# Designing a minibinder against a Methylobacterium protein

The target is a C-type lysozyme inhibitor domain-containing protein from Methylobacterium.

Target sequence: MVTRLRIVVLAAGLIPATALAQPQRNTVVFACPGGARLSVEFAVGDFTQPAVVHPPSGPAVSLKPQPAADGFRYGDGTRELRGRGNDVTWSDGAAPPLACTSGRR

Starting binder: NEEEEEEFTEEEEEEFVRMFYRLRRRLGEEEAKEFARMFAELEMRGASKEEMLEFLFMFQRQLRIYELLGLPLSELMKKFKRFLRKFLA

Backbone model:
Amino acid sequence: MVTRLRIVVLAAGLIPATALAQPQRNTVVFACPGGARLSVEFAVGDFTQPAVVHPPSGPAVSLKPQPAADGFRYGDGTRELRGRGNDVTWSDGAAPPLACTSGRR
Amino acid sequence: NEEEEEEFTEEEEEEFVRMFYRLRRRLGEEEAKEFARMFAELEMRGASKEEMLEFLFMFQRQLRIYELLGLPLSELMKKFKRFLRKFLA
Repeated sequence: MVTRLRIVVLAAGLIPATALAQPQRNTVVFACPGGARLSVEFAVGDFTQPAVVHPPSGPAVSLKPQPAADGFRYGDGTRELRGRGNDVTWSDGAAPPLACTSGRR
Repeated sequence: NEEEEEEFTEEEEEEFVRMFYRLRRRLGEEEAKEFARMFAELEMRGASKEEMLEFLFMFQRQLRIYELLGLPLSELMKKFKRFLRKFLA
């Protein structure tokens, strides 16, 4: 009777994951009239990437950066997010622009 | 074409100067020096006024985003310098 218990110890090498830097995206939520909310995902520290706008209703939309004299502007010819200070205006081309503000200083 | 060239030359120069000094003024002393040095380097390497204006638009956009998020301007400057490196190398 030959019984040998073989314990195979797998040495899991702790190799630090060398992650390639992904664009950091941060979301800012803006308060709109009527208790509505608009949120925007910005590509932080990325100078060419679009922003993703989540309007109070309807689907999210990705908008390319556009020139602006102050602050920022993103748009696709029909829709536009424009920001200055803590305020943004949102236009979807079908309704009057929606004026929203961030709670940050 | 000629109308576009005429307009861009005059308006681009005025807009560049206005934006450049406005943006530099919003930075701390060390960031402002580095900001000015980066644009002087771009000019010496032959960047056009239009190219330099594009870089100002890019920086202004991110500056506003950093302010909205309360992120440190030193990190913005580091990322901007890295972004410009492919044009300065």

All structures and binding outcomes here are computational predictions, and none has been measured.

## Mutant 1

What happens when the binder takes Q to Y at position 62, R to L at position 64 and G to Y at position 70?

The mutant comes out far behind in the prediction. In helix 3, Y62 keeps glutamine's hydrogen bonds to the backbone of target A43 and D46 but loses G45. L64 gives up target F72 and a hydrogen bond to G85. Loop residue Y70 reaches target R104, apparently too little compensation.

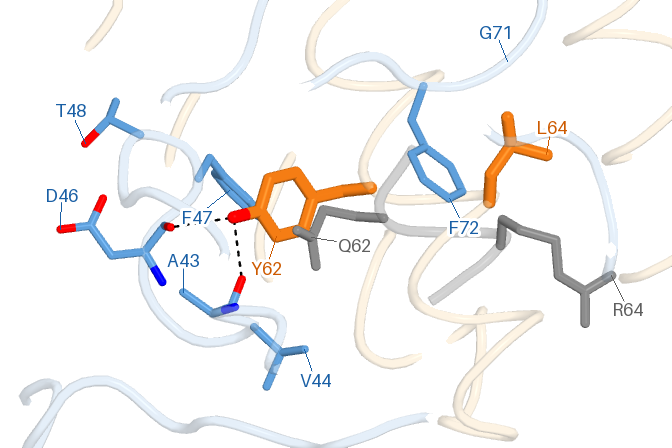
Q to Y at 62 and R to L at 64 near target A43, D46 and G71, with the old binder overlaid on the new pose (old side chains gray, new orange, target blue). Throughout, dashed lines are the polar contacts of just the one model drawn; a bond that most other predictions lack is treated as absent in the text.

## Mutant 2

How about R to L at position 22, R to E at position 64 and Y to Q at position 66?

Together they are predicted to be damaging. Helix 1 loses its salt bridge to target D70, and E64 brings a negative charge near that same aspartate, probably causing repulsion. Q66 keeps tyrosine's contact with target V44 but not G45.

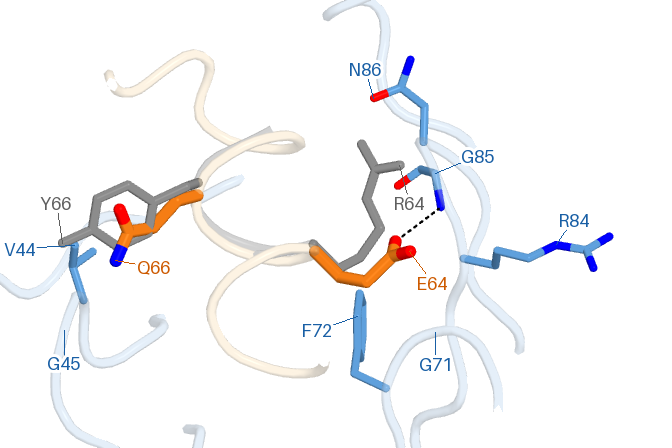
R to E at 64 and Y to Q at 66, with target V44, G45 and G71.

## Mutant 3

What follows from R to N at position 64 and L to M at position 68?

This pair comes out ahead in the prediction and becomes the parent sequence. N64 preserves the hydrogen bond to target G85 with a shorter, neutral side chain. Leucine touched target F42 and F72, while M68 also reaches V28, F30 and N86. Flexible methionine may fill this largely hydrophobic patch better, though neither swap is tested alone.

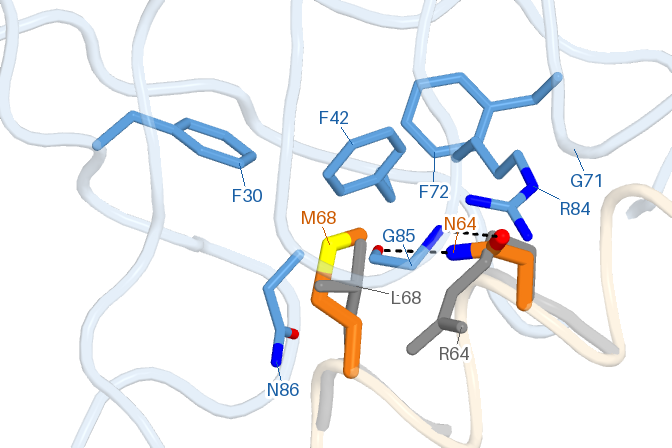
L to M at 68 and R to N at 64, with target F30, F42, F72 and G85.

## Mutant 4

How does the binder fare with M to S at position 68 and F to W at position 80?

It falls far behind the parent sequence in the prediction. S68 hydrogen-bonds to the backbone of target G85 but abandons methionine's hydrophobic contacts, the likelier cause. In helix 4, W80 rests on target F47 as phenylalanine did.

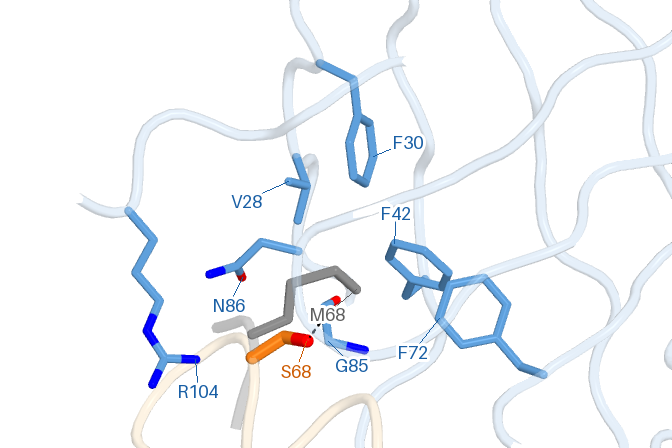
M to S at 68, with target V28, F30, F42 and G85.

## Mutant 5

What comes of Q to E at position 60, R to E at position 61 and I to V at position 65?

These helix 3 swaps are predicted to be very damaging, and the binder shifts on the target. E60 loses hydrogen bonds to the backbone of target A68 and G71, perhaps because glutamate lacks glutamine's donor group. E61 trades arginine's bond to the target F47 backbone for one to Y74. V65 still meets target F42.

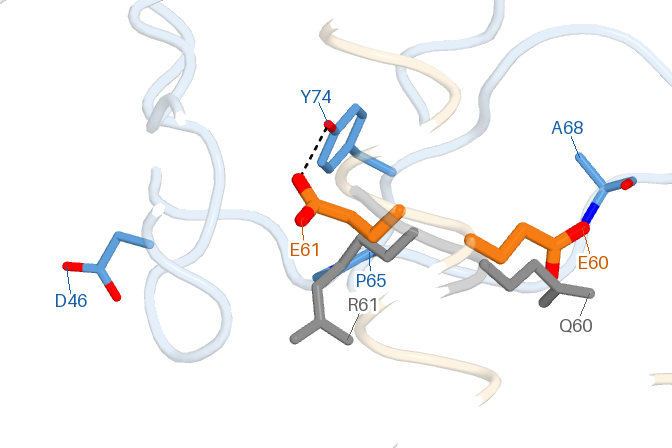
R to E at 61 and Q to E at 60 near target P65, A68 and Y74, with the old binder overlaid on the new pose.

## Mutant 6

What about N to A at position 64 and F to M at position 83?

Both are predicted to be tolerated, and the parent sequence stays. A64 loses target F72 and the G85 hydrogen bond, suggesting that bond is dispensable, although a new salt bridge from binder R26 to target D70 may compensate. In helix 4, M83 takes over the contact with target F47.

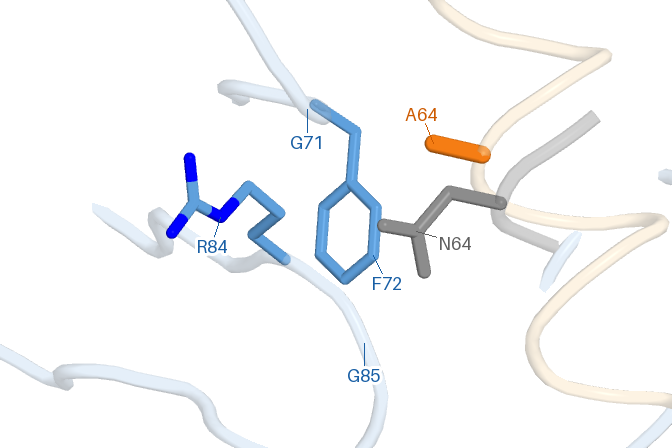
N to A at 64, with target G71, F72 and G85.

## Mutant 7

What is the effect of R to E at position 37, M to G at position 58 and K to E at position 79?

The combination is predicted to be advantageous and becomes the parent sequence. In helix 4, lysine lay against target F47, whereas E79 hydrogen-bonds to the backbone of G45, D46 and F47. Its carboxylate plausibly suits this loop's amide NH groups. Binder R82 also gains a bond to target G45. Position 37 in helix 2 makes no lasting contact and position 58 only grazes the target, so E79 is the probable, though unisolated, contributor.

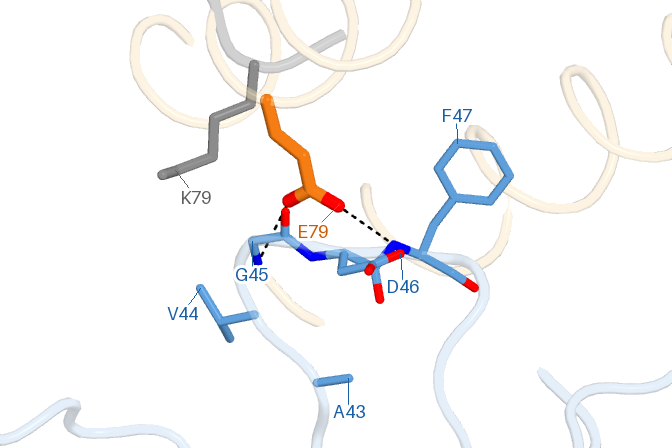
K to E at 79, with target G45, D46 and F47.

## Mutant 8

Where do N to S at position 64, F to K at position 83 and L to V at position 84 lead?

The mutant comes out about level in the prediction, so the parent sequence stays. S64 touches only target G71, again dropping the G85 bond. K83 loses target T48 but keeps F47 and forms a salt bridge with D46, perhaps offsetting the losses. Position 84 remains off the interface.

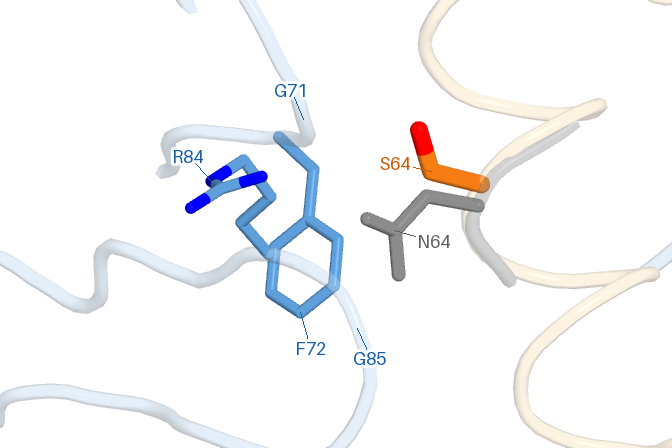
N to S at 64, with target G71, F72, R84 and G85.

## Mutant 9

What if the swaps are Q to E at position 62, E to A at position 79 and F to Y at position 80?

The prediction puts this mutant far behind. A79 cannot make glutamate's hydrogen bonds to the target loop, and binder R82 loses its bond too, a likely source of the damage. E62 moves its backbone partner from target A43 to G45, while Y80 stays on F47.

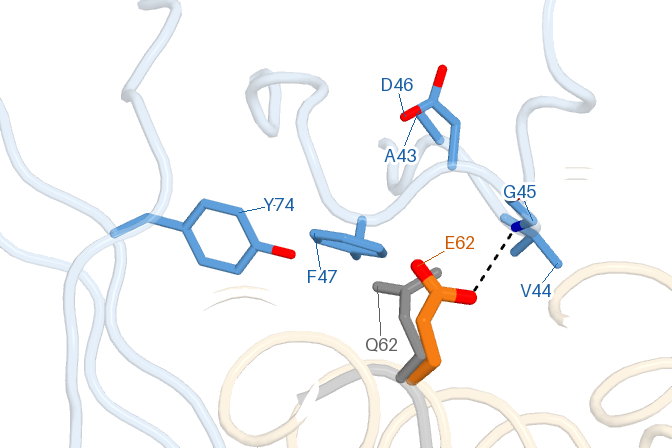
Q to E at 62, with target A43, G45 and F47.

## Mutant 10

How do E to D at position 12 and F to Y at position 83 fare?

They are predicted to be tolerated, leaving the parent sequence in place. Position 12 in helix 1 has no lasting target contact. Y83 loses target T48 but keeps an aromatic ring against F47, which appears sufficient.

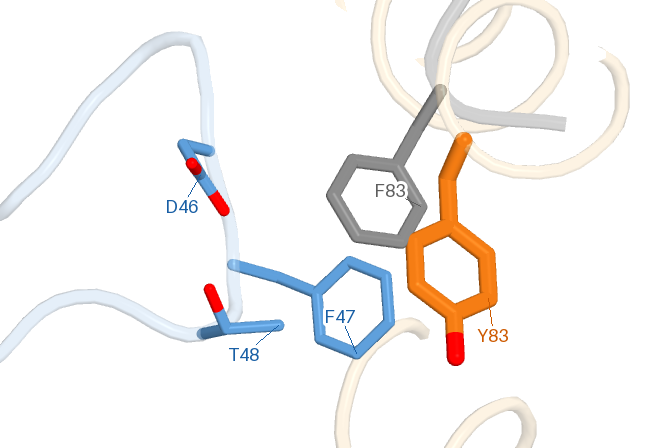
F to Y at 83, with target D46, F47 and T48.

## Mutant 11

What results from E to Q at position 54 and I to Y at position 65?

This pair is predicted to be severely damaging. Position 54 in helix 3 only brushes the target either way. Isoleucine touched target F42, and Y65 adds F72 and a hydrogen bond to Y74. However, binder M68, L69 and L71 lose target F72, V28 and V44, respectively, suggesting that the large ring crowds its neighbours.

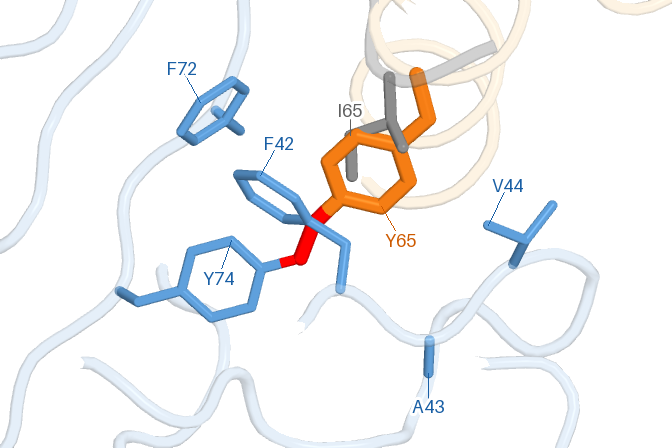
I to Y at 65, with target F42, F72 and Y74.

## Mutant 12

What do R to E at position 61, Q to W at position 62 and F to I at position 83 do?

They come out far behind in the prediction, which finds no reliable binding arrangement. New contacts therefore cannot explain the result. In the parent sequence, R61 and Q62 hydrogen-bond to the backbone of target F47 and A43, so reversing one's charge and enlarging the other may matter more than altering F83.

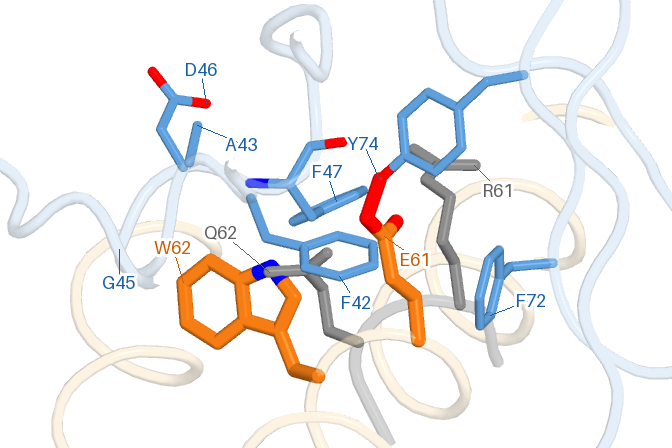
Q to W at 62 and R to E at 61, with target A43, F47 and Y74.

## Mutant 13

How about R to F at position 22, Q to W at position 60 and F to Y at position 83?

This mutant comes out behind in the prediction. W60 replaces glutamine's two backbone partners, target A68 and G71, with A69 alone. F22 loses arginine's faint contact with target A69. Y83, still on target F47, was tolerated earlier, so suspicion falls mainly on W60.

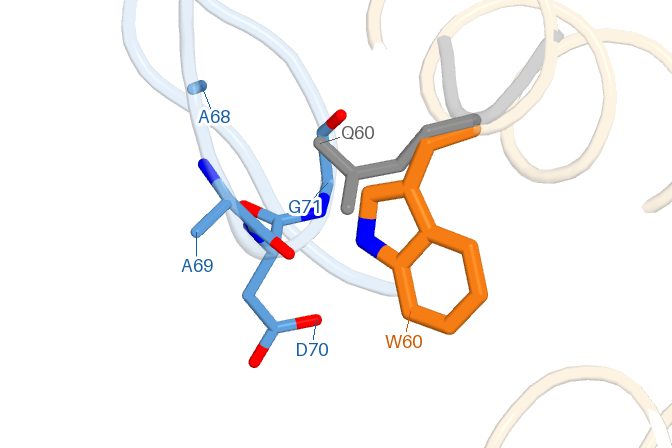
Q to W at 60, with target A68, A69, D70 and G71.

## Mutant 14

What happens with N to D at position 64 and E to F at position 79?

The swaps are predicted to be damaging. D64 keeps the hydrogen bond to target G85 but loses F72 and R84, and its charge may sit poorly near target D70. F79 touches target G45 but cannot reproduce glutamate's hydrogen bonds.

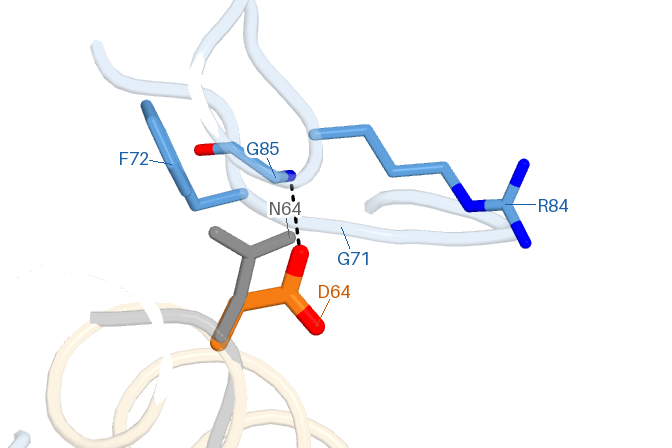
N to D at 64, with target G71, F72, R84 and G85.

## Mutant 15

What follows from R to M at position 26, N to Q at position 64 and E to S at position 79?

The result lands far behind in the prediction. In helix 1, M26 loses a marginal contact with target D70, while Q64 retains only target G71. S79 touches target G45 without bonding to the loop. Since similar losses at 64 were tolerated, removing E79 is the stronger suspect.

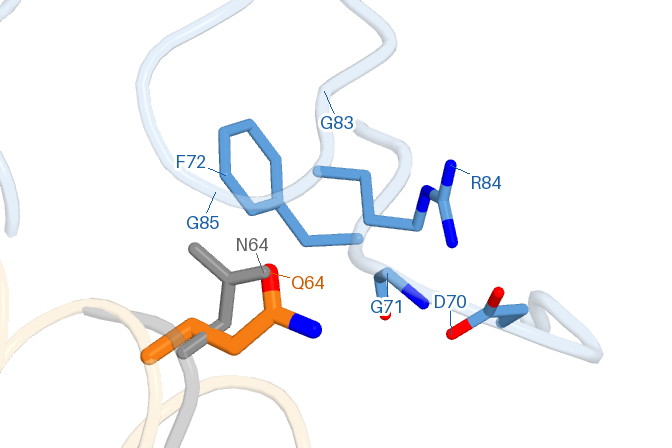
N to Q at 64, with target D70, G71, F72 and G85.

## Mutant 16

What comes of M to Q at position 68 and E to N at position 79?

They are predicted to be highly damaging. Q68 keeps target V28 and F30 and hydrogen-bonds to S102, but loses F42, F72 and N86. N79 makes none of glutamate's bonds to the target loop. Either loss could account for the decline.

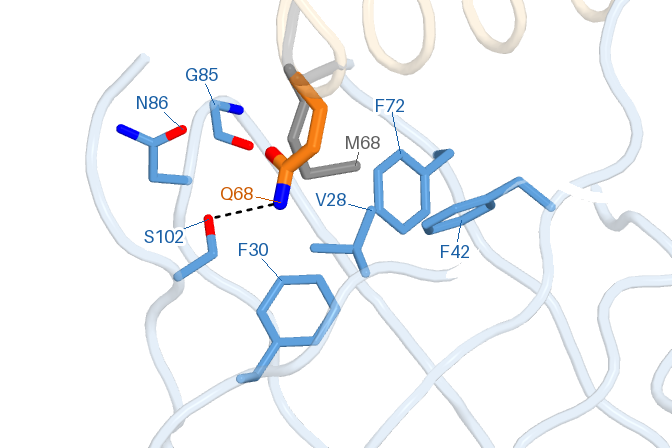
M to Q at 68, with target V28, F30, F42 and S102.

## What the predictions favor

Mutant 7 is the best design, far ahead of the start in the prediction. It carries E37, G58, N64, M68 and E79.

Its sequence: NEEEEEEFTEEEEEEFVRMFYRLRRRLGEEEAKEFAEMFAELEMRGASKEEMLEFLFGFQRQLNIYEMLGLPLSELMKEFKRFLRKFLA

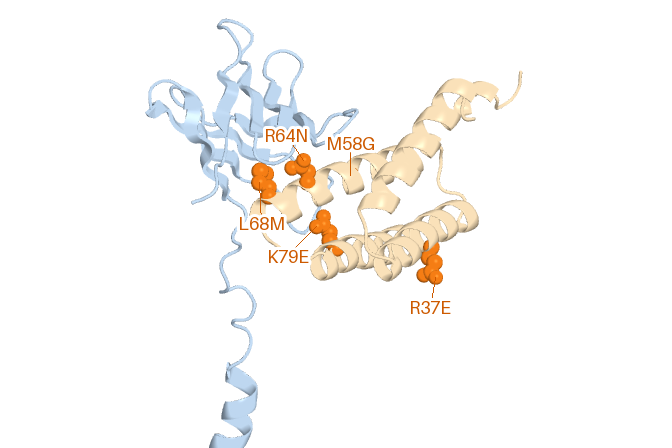
The whole final complex, with the target pale blue, the binder pale orange and side chains that differ from the start as orange spheres.

Helices 3 and 4 carry the modelled interface. The predictions favor flexible, hydrophobic M68 against target V28, F30, F42 and F72, with I65 beside it on F42 and binder Y66, L69 and L71 covering target V44 and V28. They also favor side chains that hydrogen-bond to the target's backbone: Q60 to A68 and G71, R61 to F47, Q62 to A43, and E79 to the G45–F47 loop.

Binder F80 and F83 lie against target F47, although position 83 also accepts M, K or Y. Position 64 appears to suit small, neutral N, A or S.

The predictions disfavor polar residues at 68, large rings at 60, 62 or 65, acidic residues at 60–62 or 64, and removing E79. Because every mutant combines swaps, these preferences for individual positions remain inferences.